# Side-chain substitutions in a minibinder against a DUF3305 domain-containing protein

The site on this gammaproteobacterial DUF3305 domain-containing protein mixes aromatic and aliphatic side chains with acidic groups and strand backbone. A helical binder of 70 residues must cover the nonpolar surface while accommodating the polar groups beside it. None of the binders here has been made or assayed, and all structures and outcomes are computed.

Target sequence: MTATNSDHRRDHNPSQFNVSVIIQQSPSDSRWLEDRWEAVGVVATLEEERLDRAGPSLIHQEGPVSHYLYPGFTLRLHEDECESYYYNLLSSQPHCYVVANLDDQGKPNPFLVSLSYDEAHAYLEGDDTVYTVPVPAELYRWTEAFVLDHYAPQKRTKRKRADWKSAARGPGDHEA

Starting binder: QSIEEEYEGLRRDYEAFKASGDPDVEALKFAYFNLMVLFQRFKQSGERDPELAAKFERLIAQFRELIASQ

Folding the sequences together gives this model.
């Protein structure tokens, strides 16, 4: 009896996933308007890097365009959101959703990263700003593993009409 | 890809959903959500095409009606 590997798979697919958000600052089309701010990426964060972070930091500047790294976002997956994850991952262009509130200058304060469009949609209806960015490969694989473990789309209620027909046409039906 | 190209993809998705007669409701909601985010992106851009804005508003209304009928 080998006792060495009963839950090793769980050690390789943790219950949470840490990311940072990349936010771009660029000039607006008009000198009279504030700079444009937008989330442009999400990247996986190493655990060591997360512990050292104090707040957003400038990571790249090219001409008038600056990129800031916003650390400290943790994703946890929920079984009741698996249908939303499933349809997102199956799409031709899976999205990672960054939800933010904006200050009076239009600068985002990101507070949520999600792969669930249902979750993001609730915030969009509440007048928060939602950005769509590419899903990093590690985050995709992590989410896919969870969906495979907890979601079975062919279990949907496709059988109801046949059950109704069987009940209506059973041997006892004709006797009324 | 440009906002207009993404819009056209979502408009074609709407037509396919409507033609199906029994669309997958979650796929429909996913497409609708992406349309709403695209429209927010359009409004936040420097784009000033009022004809495109009217197309967005019409397509959003069409998605809402289709979802409500499910």
């Amino acid at each position: 009896m080998t006792a060495t590997n009963s839950d090793h798979r769980r050690d390789h697919n943790p219950s949470q996933f840490n990311v940072s958000v990349i936010i771009q600052q660029s000039p607006s089309d008009s000198r009279w308007l504030e700079d444009r701010w937008e989330a442009v990426g999400v990247v996986a964060t190493l655990e060591e890097e997360r512990l050292d972070r104090a707040g957003p930091s400038l990571i790249h500047q090219e001409g008038p365009v600056s990129h800031y790294l916003y650390p400290g976002f943790t994703l946890r997956l929920h079984e009741d959101e698996c249908e939303s994850y499933y349809y997102n991952l199956l799409s031709s262009q899976p999205h990672c959703y960054v939800v933010a509130n904006l200050d009076d200058q239009g600068k985002p304060n990101p507070f949520l990263v999600s792969l669930s469009y249902d979750e993001a949609h609730a915030y969009l209806e509440g007048d928060d700003t939602v950005y769509t960015v590419p899903v990093p490969a590690e985050l995709y694989r992590w989410t896919e593993a969870f969906v495979l473990d907890h979601y079975a789309p062919q279990k949907r209620t496709k059988r109801k009409r046949a059950d109704w027909k069987s009940a209506a046409r059973g041997p006892g039906d004709h006797e009324a | 890809q440009s906002i207009e190209e993404e819009y056209e993809g979502l408009r074609r998705d709407y037509e396919a959903f409507k033609a199906s007669g029994d669309p997958d409701v979650e796929a429909l909601k996913f497409a609708y959500f992406n349309l709403m985010v695209l429209f927010q992106r359009f409004k936040q851009s420097g784009e000033r095409d009022p004809e495109l804005a009217a197309k967005f508003e019409r397509l959003i209304a069409q998605f809402r009606e289709l979802i409500a009928s499910q």

The binder's second helix supplies most of the starting interface, and the starting design is the first running best.

## 1. Q40A

With Q40A in place, predicted binding is far weaker than for the running best. Binder Q40 lies against target L124 and T129 and hydrogen-bonds to the backbone of V130. Alanine has neither the reach nor the amide for this, which may explain why no reliable binding arrangement emerges.

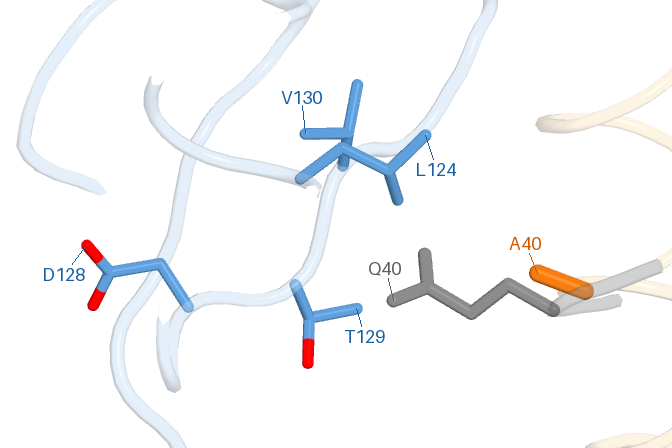
Q40A near target L124, D128, T129 and V130, with the old side chain gray, the new one orange and target residues blue. Throughout, dashed lines are the polar contacts of just the one model drawn; some don't hold up in repeat predictions, and the text doesn't count them.

## 2. E26V

The E26V variant is predicted to bind more avidly than the running best. Binder E26, in helix 2, hydrogen-bonds to target Y117 but sits near the like-charged E83. Valine gives up the hydrogen bond and stays against E83 and Y87, so relief of repulsion plausibly explains the gain. The binder moves, losing its D24 contact with target Y87 and its F30 contact with S91. E26V is carried forward.

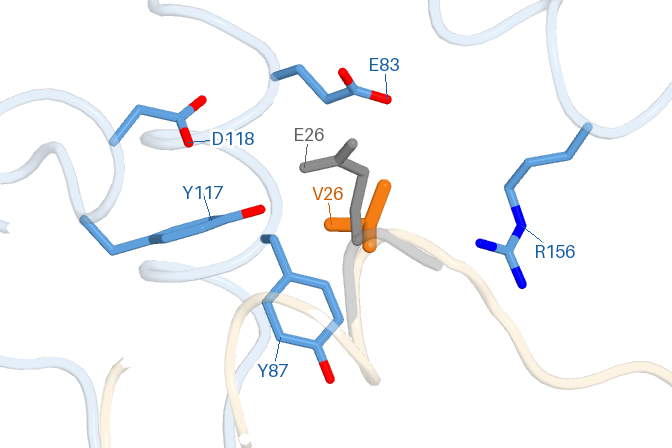
E26V with target E83, Y87 and Y117.

## 3. A27N

The predicted grip of the A27N variant loosens sharply. Both side chains at this helix 2 position rest on target Y87, and the repositioned binder even gains contacts through F30 and M36. The contacts do not explain the loss, although burying an unpartnered amide against the ring could be costly.

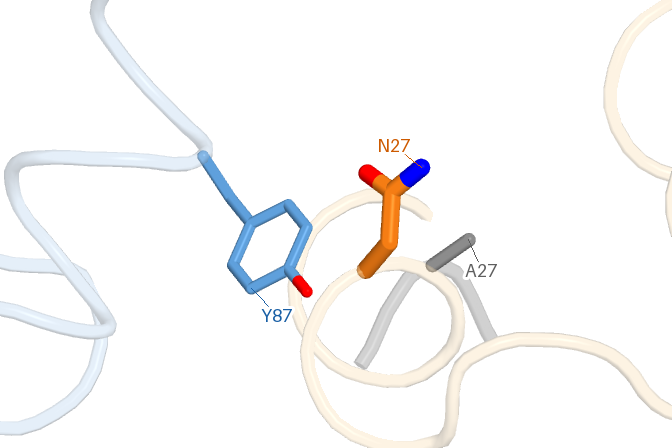
A27N beside target Y87.

## 4. D24E and A27I

With D24E and A27I in place, predicted binding is about the same as for the running best. In the binder's loop, D24 has no persistent partner, while E24 grazes target Y87, R156 and T157. Isoleucine keeps alanine's contact with Y87 and reaches target W164 as the binder resettles. A larger nonpolar residue thus seems tolerable at 27, at least alongside E24. Neither substitution is kept.

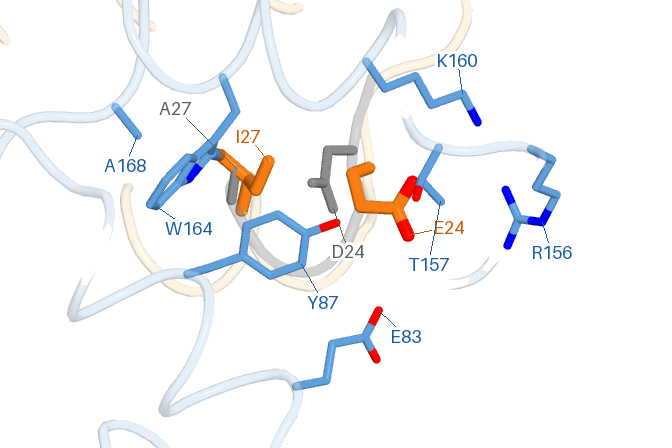
D24E and A27I near target Y87, R156, T157 and W164, with the old binder superposed on the new pose.

## 5. D24E and F33I

The D24E/F33I variant is expected to bind less avidly than the running best. Binder F33, midway along helix 2, nestles among target Y97, Y117, A120, H121 and L124. Isoleucine retains only Y117 and H121, while binder E24 brushes target R156. Poorer filling of this largely nonpolar hollow is the probable cause, though the substitutions are not separated.

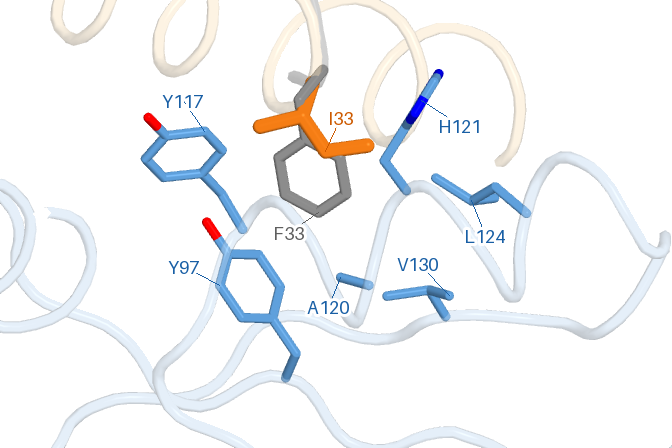
F33I among target Y97, Y117, A120, H121 and L124.

## 6. Q40W and Q70R

The modelled grip of the Q40W/Q70R variant loosens. In the running best, binder Q40 hydrogen-bonds to the target backbone at D128 and V130. Tryptophan instead meets target S57, I59 and L69 in a different binding arrangement, suggesting that the indole cannot replace the amide at the original site. The binder's terminal residue 70 makes no lasting contact in either form.

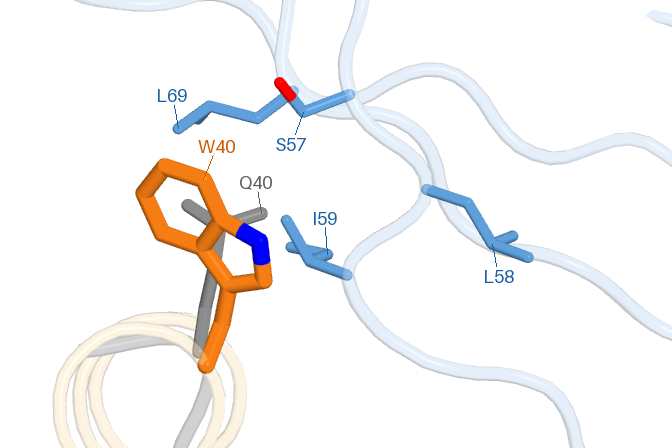
Q40W with target S57, I59 and L69, the old binder superposed on the new pose.

## 7. M36F

With M36F in place, computed binding is much weaker than for the running best. Binder M36, in helix 2, only skims target H121 and L124, yet phenylalanine leaves no dependable model of the complex. A rigid ring may not fit where a flexible chain can bend aside.

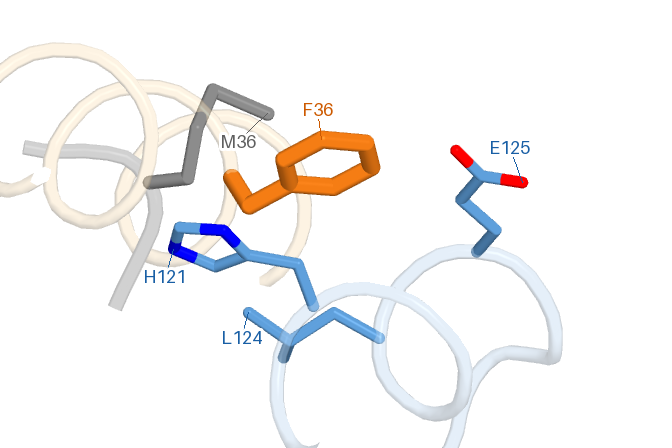
M36F near target H121, L124 and E125.

## 8. M36T and S69Y

The M36T/S69Y variant is expected to bind less avidly than the running best. Threonine keeps only a faint contact with target L124, and binder Q40 loses its hydrogen bond to the D128 backbone. Binder position 69, in helix 3, engages nothing in either form. Methionine may suit position 36 through both length and flexibility, although S69Y could contribute to the loss.

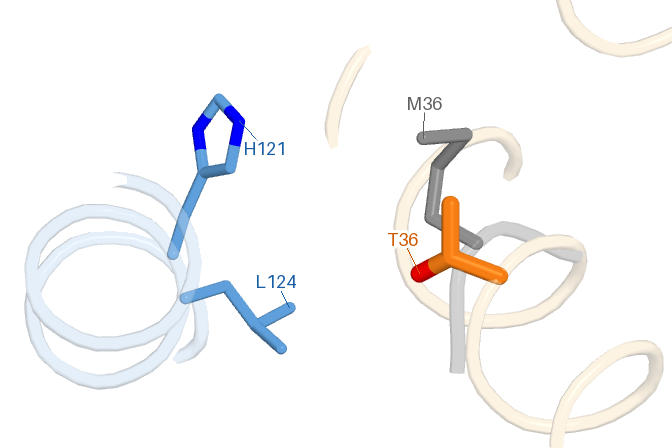
M36T beside target H121 and L124.

## 9. F30W

The predicted grip of the F30W variant loosens considerably. Binder F30, in helix 2, lies against target Y87 and Y117. Tryptophan keeps both and adds H95, but the binder is displaced and its Y32 leaves target H121. The larger ring may wedge the helix out of position.

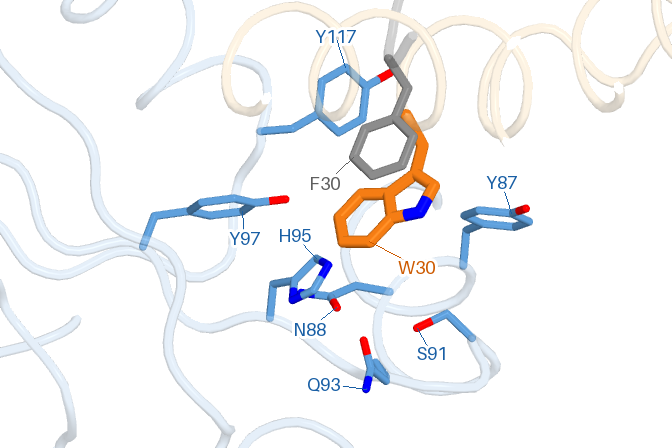
F30W among target Y87, H95 and Y117.

## 10. V37Y

With V37Y in place, predicted binding is weaker than for the running best. Binder V37, in helix 2, rests on V130 in a target strand. Tyrosine appears in another binding arrangement altogether, against target L148 and P153 and hydrogen-bonded to the Y151 backbone. The original space probably suits a compact side chain.

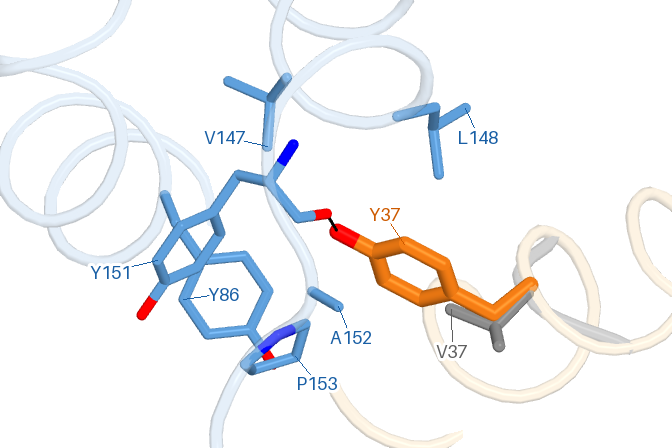
V37Y with target L148, Y151 and P153, the old binder superposed on the new pose.

## 11. F33I and S69M

The F33I/S69M variant is predicted to bind less avidly than the running best. This time isoleucine holds target A120, H121 and L124 but loses Y97 and Y117, while binder position 69 remains unengaged. New contacts through binder F30, M36 and V37 evidently do not compensate. Both F33I variants cover only part of the hollow, which points to a need for the phenyl ring.

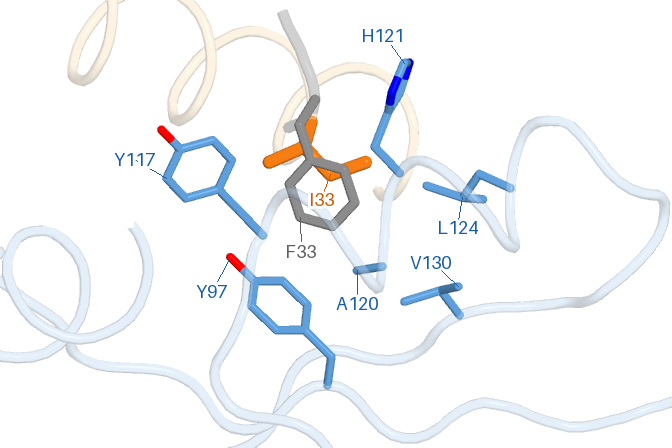
F33I with target Y97, Y117, A120, H121 and L124.

## 12. Q1P and V26E

The computed grip of the Q1P/V26E variant loosens. The binder's first residue has no regular partner before or after. Glutamate at 26 restores the hydrogen bond to target Y117 along with the close approach to E83. This mirrors variant 2 and supports the inference that repulsion outweighs the bond.

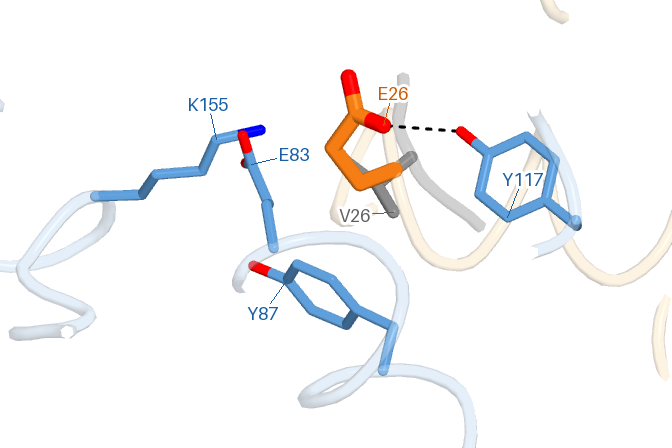
V26E near target E83, Y87 and Y117.

## 13. D22R and Q40G

With D22R and Q40G in place, predicted binding is far weaker than for the running best, and no trustworthy complex is obtained. Binder D22 is a loop residue with no lasting target contact. Glycine removes the Q40 amide that bonds to target D128 and V130, and may also destabilize helix 2. The resemblance to Q40A implicates position 40 without clearing D22R.

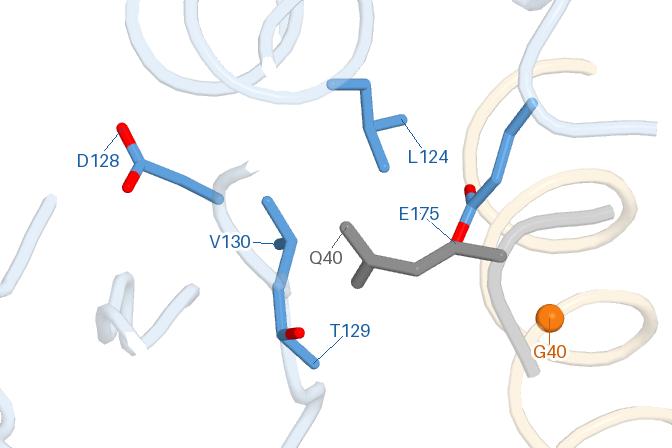
Q40G near target L124, D128, T129 and V130.

## 14. Q44R

The Q44R variant is expected to bind more avidly than the running best. Binder Q44, late in helix 2, hydrogen-bonds to target T129. Arginine lies along T129 and Y131 and forms a salt bridge with target E38, so its length and charge both appear useful. As the binder adjusts, its D24 regains target Y87 and F30 gains N88 and S91, while K29 and Y32 leave Y117 and H121, respectively. Q44R is carried forward with E26V.

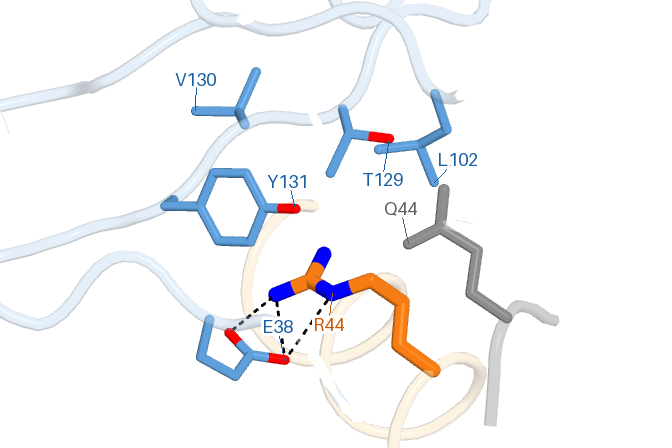
Q44R with target E38, T129 and Y131.

## 15. R44T

The predicted grip of the R44T variant loosens greatly. Short and neutral, threonine loses the salt bridge to target E38 and the contacts with T129 and Y131. Binder N34 also loses a hydrogen bond to target Y97. The result fits a need for reach and positive charge at 44.

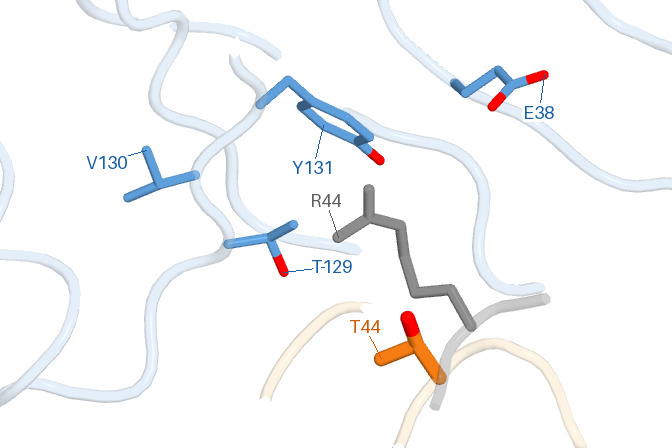
R44T near target E38, T129 and Y131.

## 16. L28M and Y32K

With L28M and Y32K in place, predicted binding is stronger than for the running best. Neither original helix 2 residue holds a persistent target contact, nor does M28, and K32 merely grazes target H121. Binder M36 settles against target L124, while N34 loses its bond to Y97 and Q40 its contact with T129. These changes do not clearly explain the gain, and neither substitution can be credited alone. Both are kept.

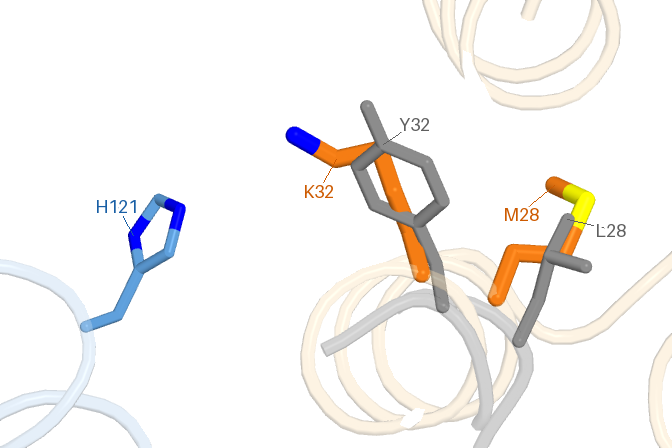
Y32K and L28M, with target H121.

## The final design and what the target favors

The best design overall carries E26V, L28M, Y32K and Q44R. It is predicted to bind far more strongly than the start, through a confidently modelled interface.

Final binder: QSIEEEYEGLRRDYEAFKASGDPDVVAMKFAKFNLMVLFQRFKRSGERDPELAAKFERLIAQFRELIASQ

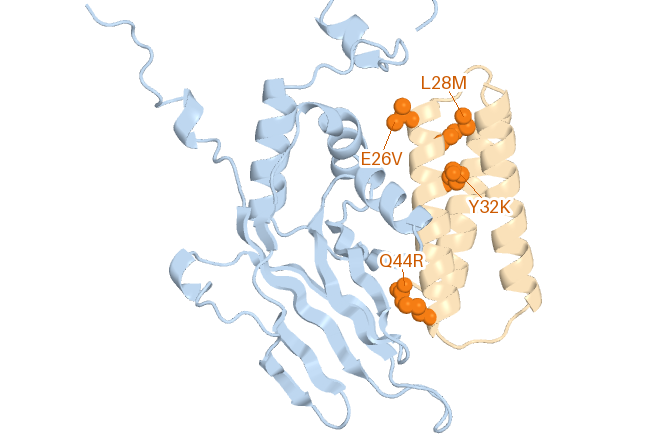
The final complex, with the target pale blue, the binder pale orange and side chains that differ from the start as orange spheres.

The predictions favor a helix with a closely fitted nonpolar face. Binder V26 and A27 lie on target Y87, F30 spans Y87 to Y117, and F33 fills the hollow bounded by Y97, Y117, A120, H121 and L124. Flexible M36 covers target H121 and L124, and compact V37 meets V130. At the polar end, the predictions favor glutamine at 40 to bond with the target backbone at D128 and V130, and arginine at 44 to pair with E38.

They disfavor an acid at binder position 26 near target E83, asparagine at 27, and added aromatic bulk at 30, 36, 37 or 40. Shortened side chains at 40 and 44 also fare poorly, as do those at 33 and 36, though the latter appear only alongside other substitutions.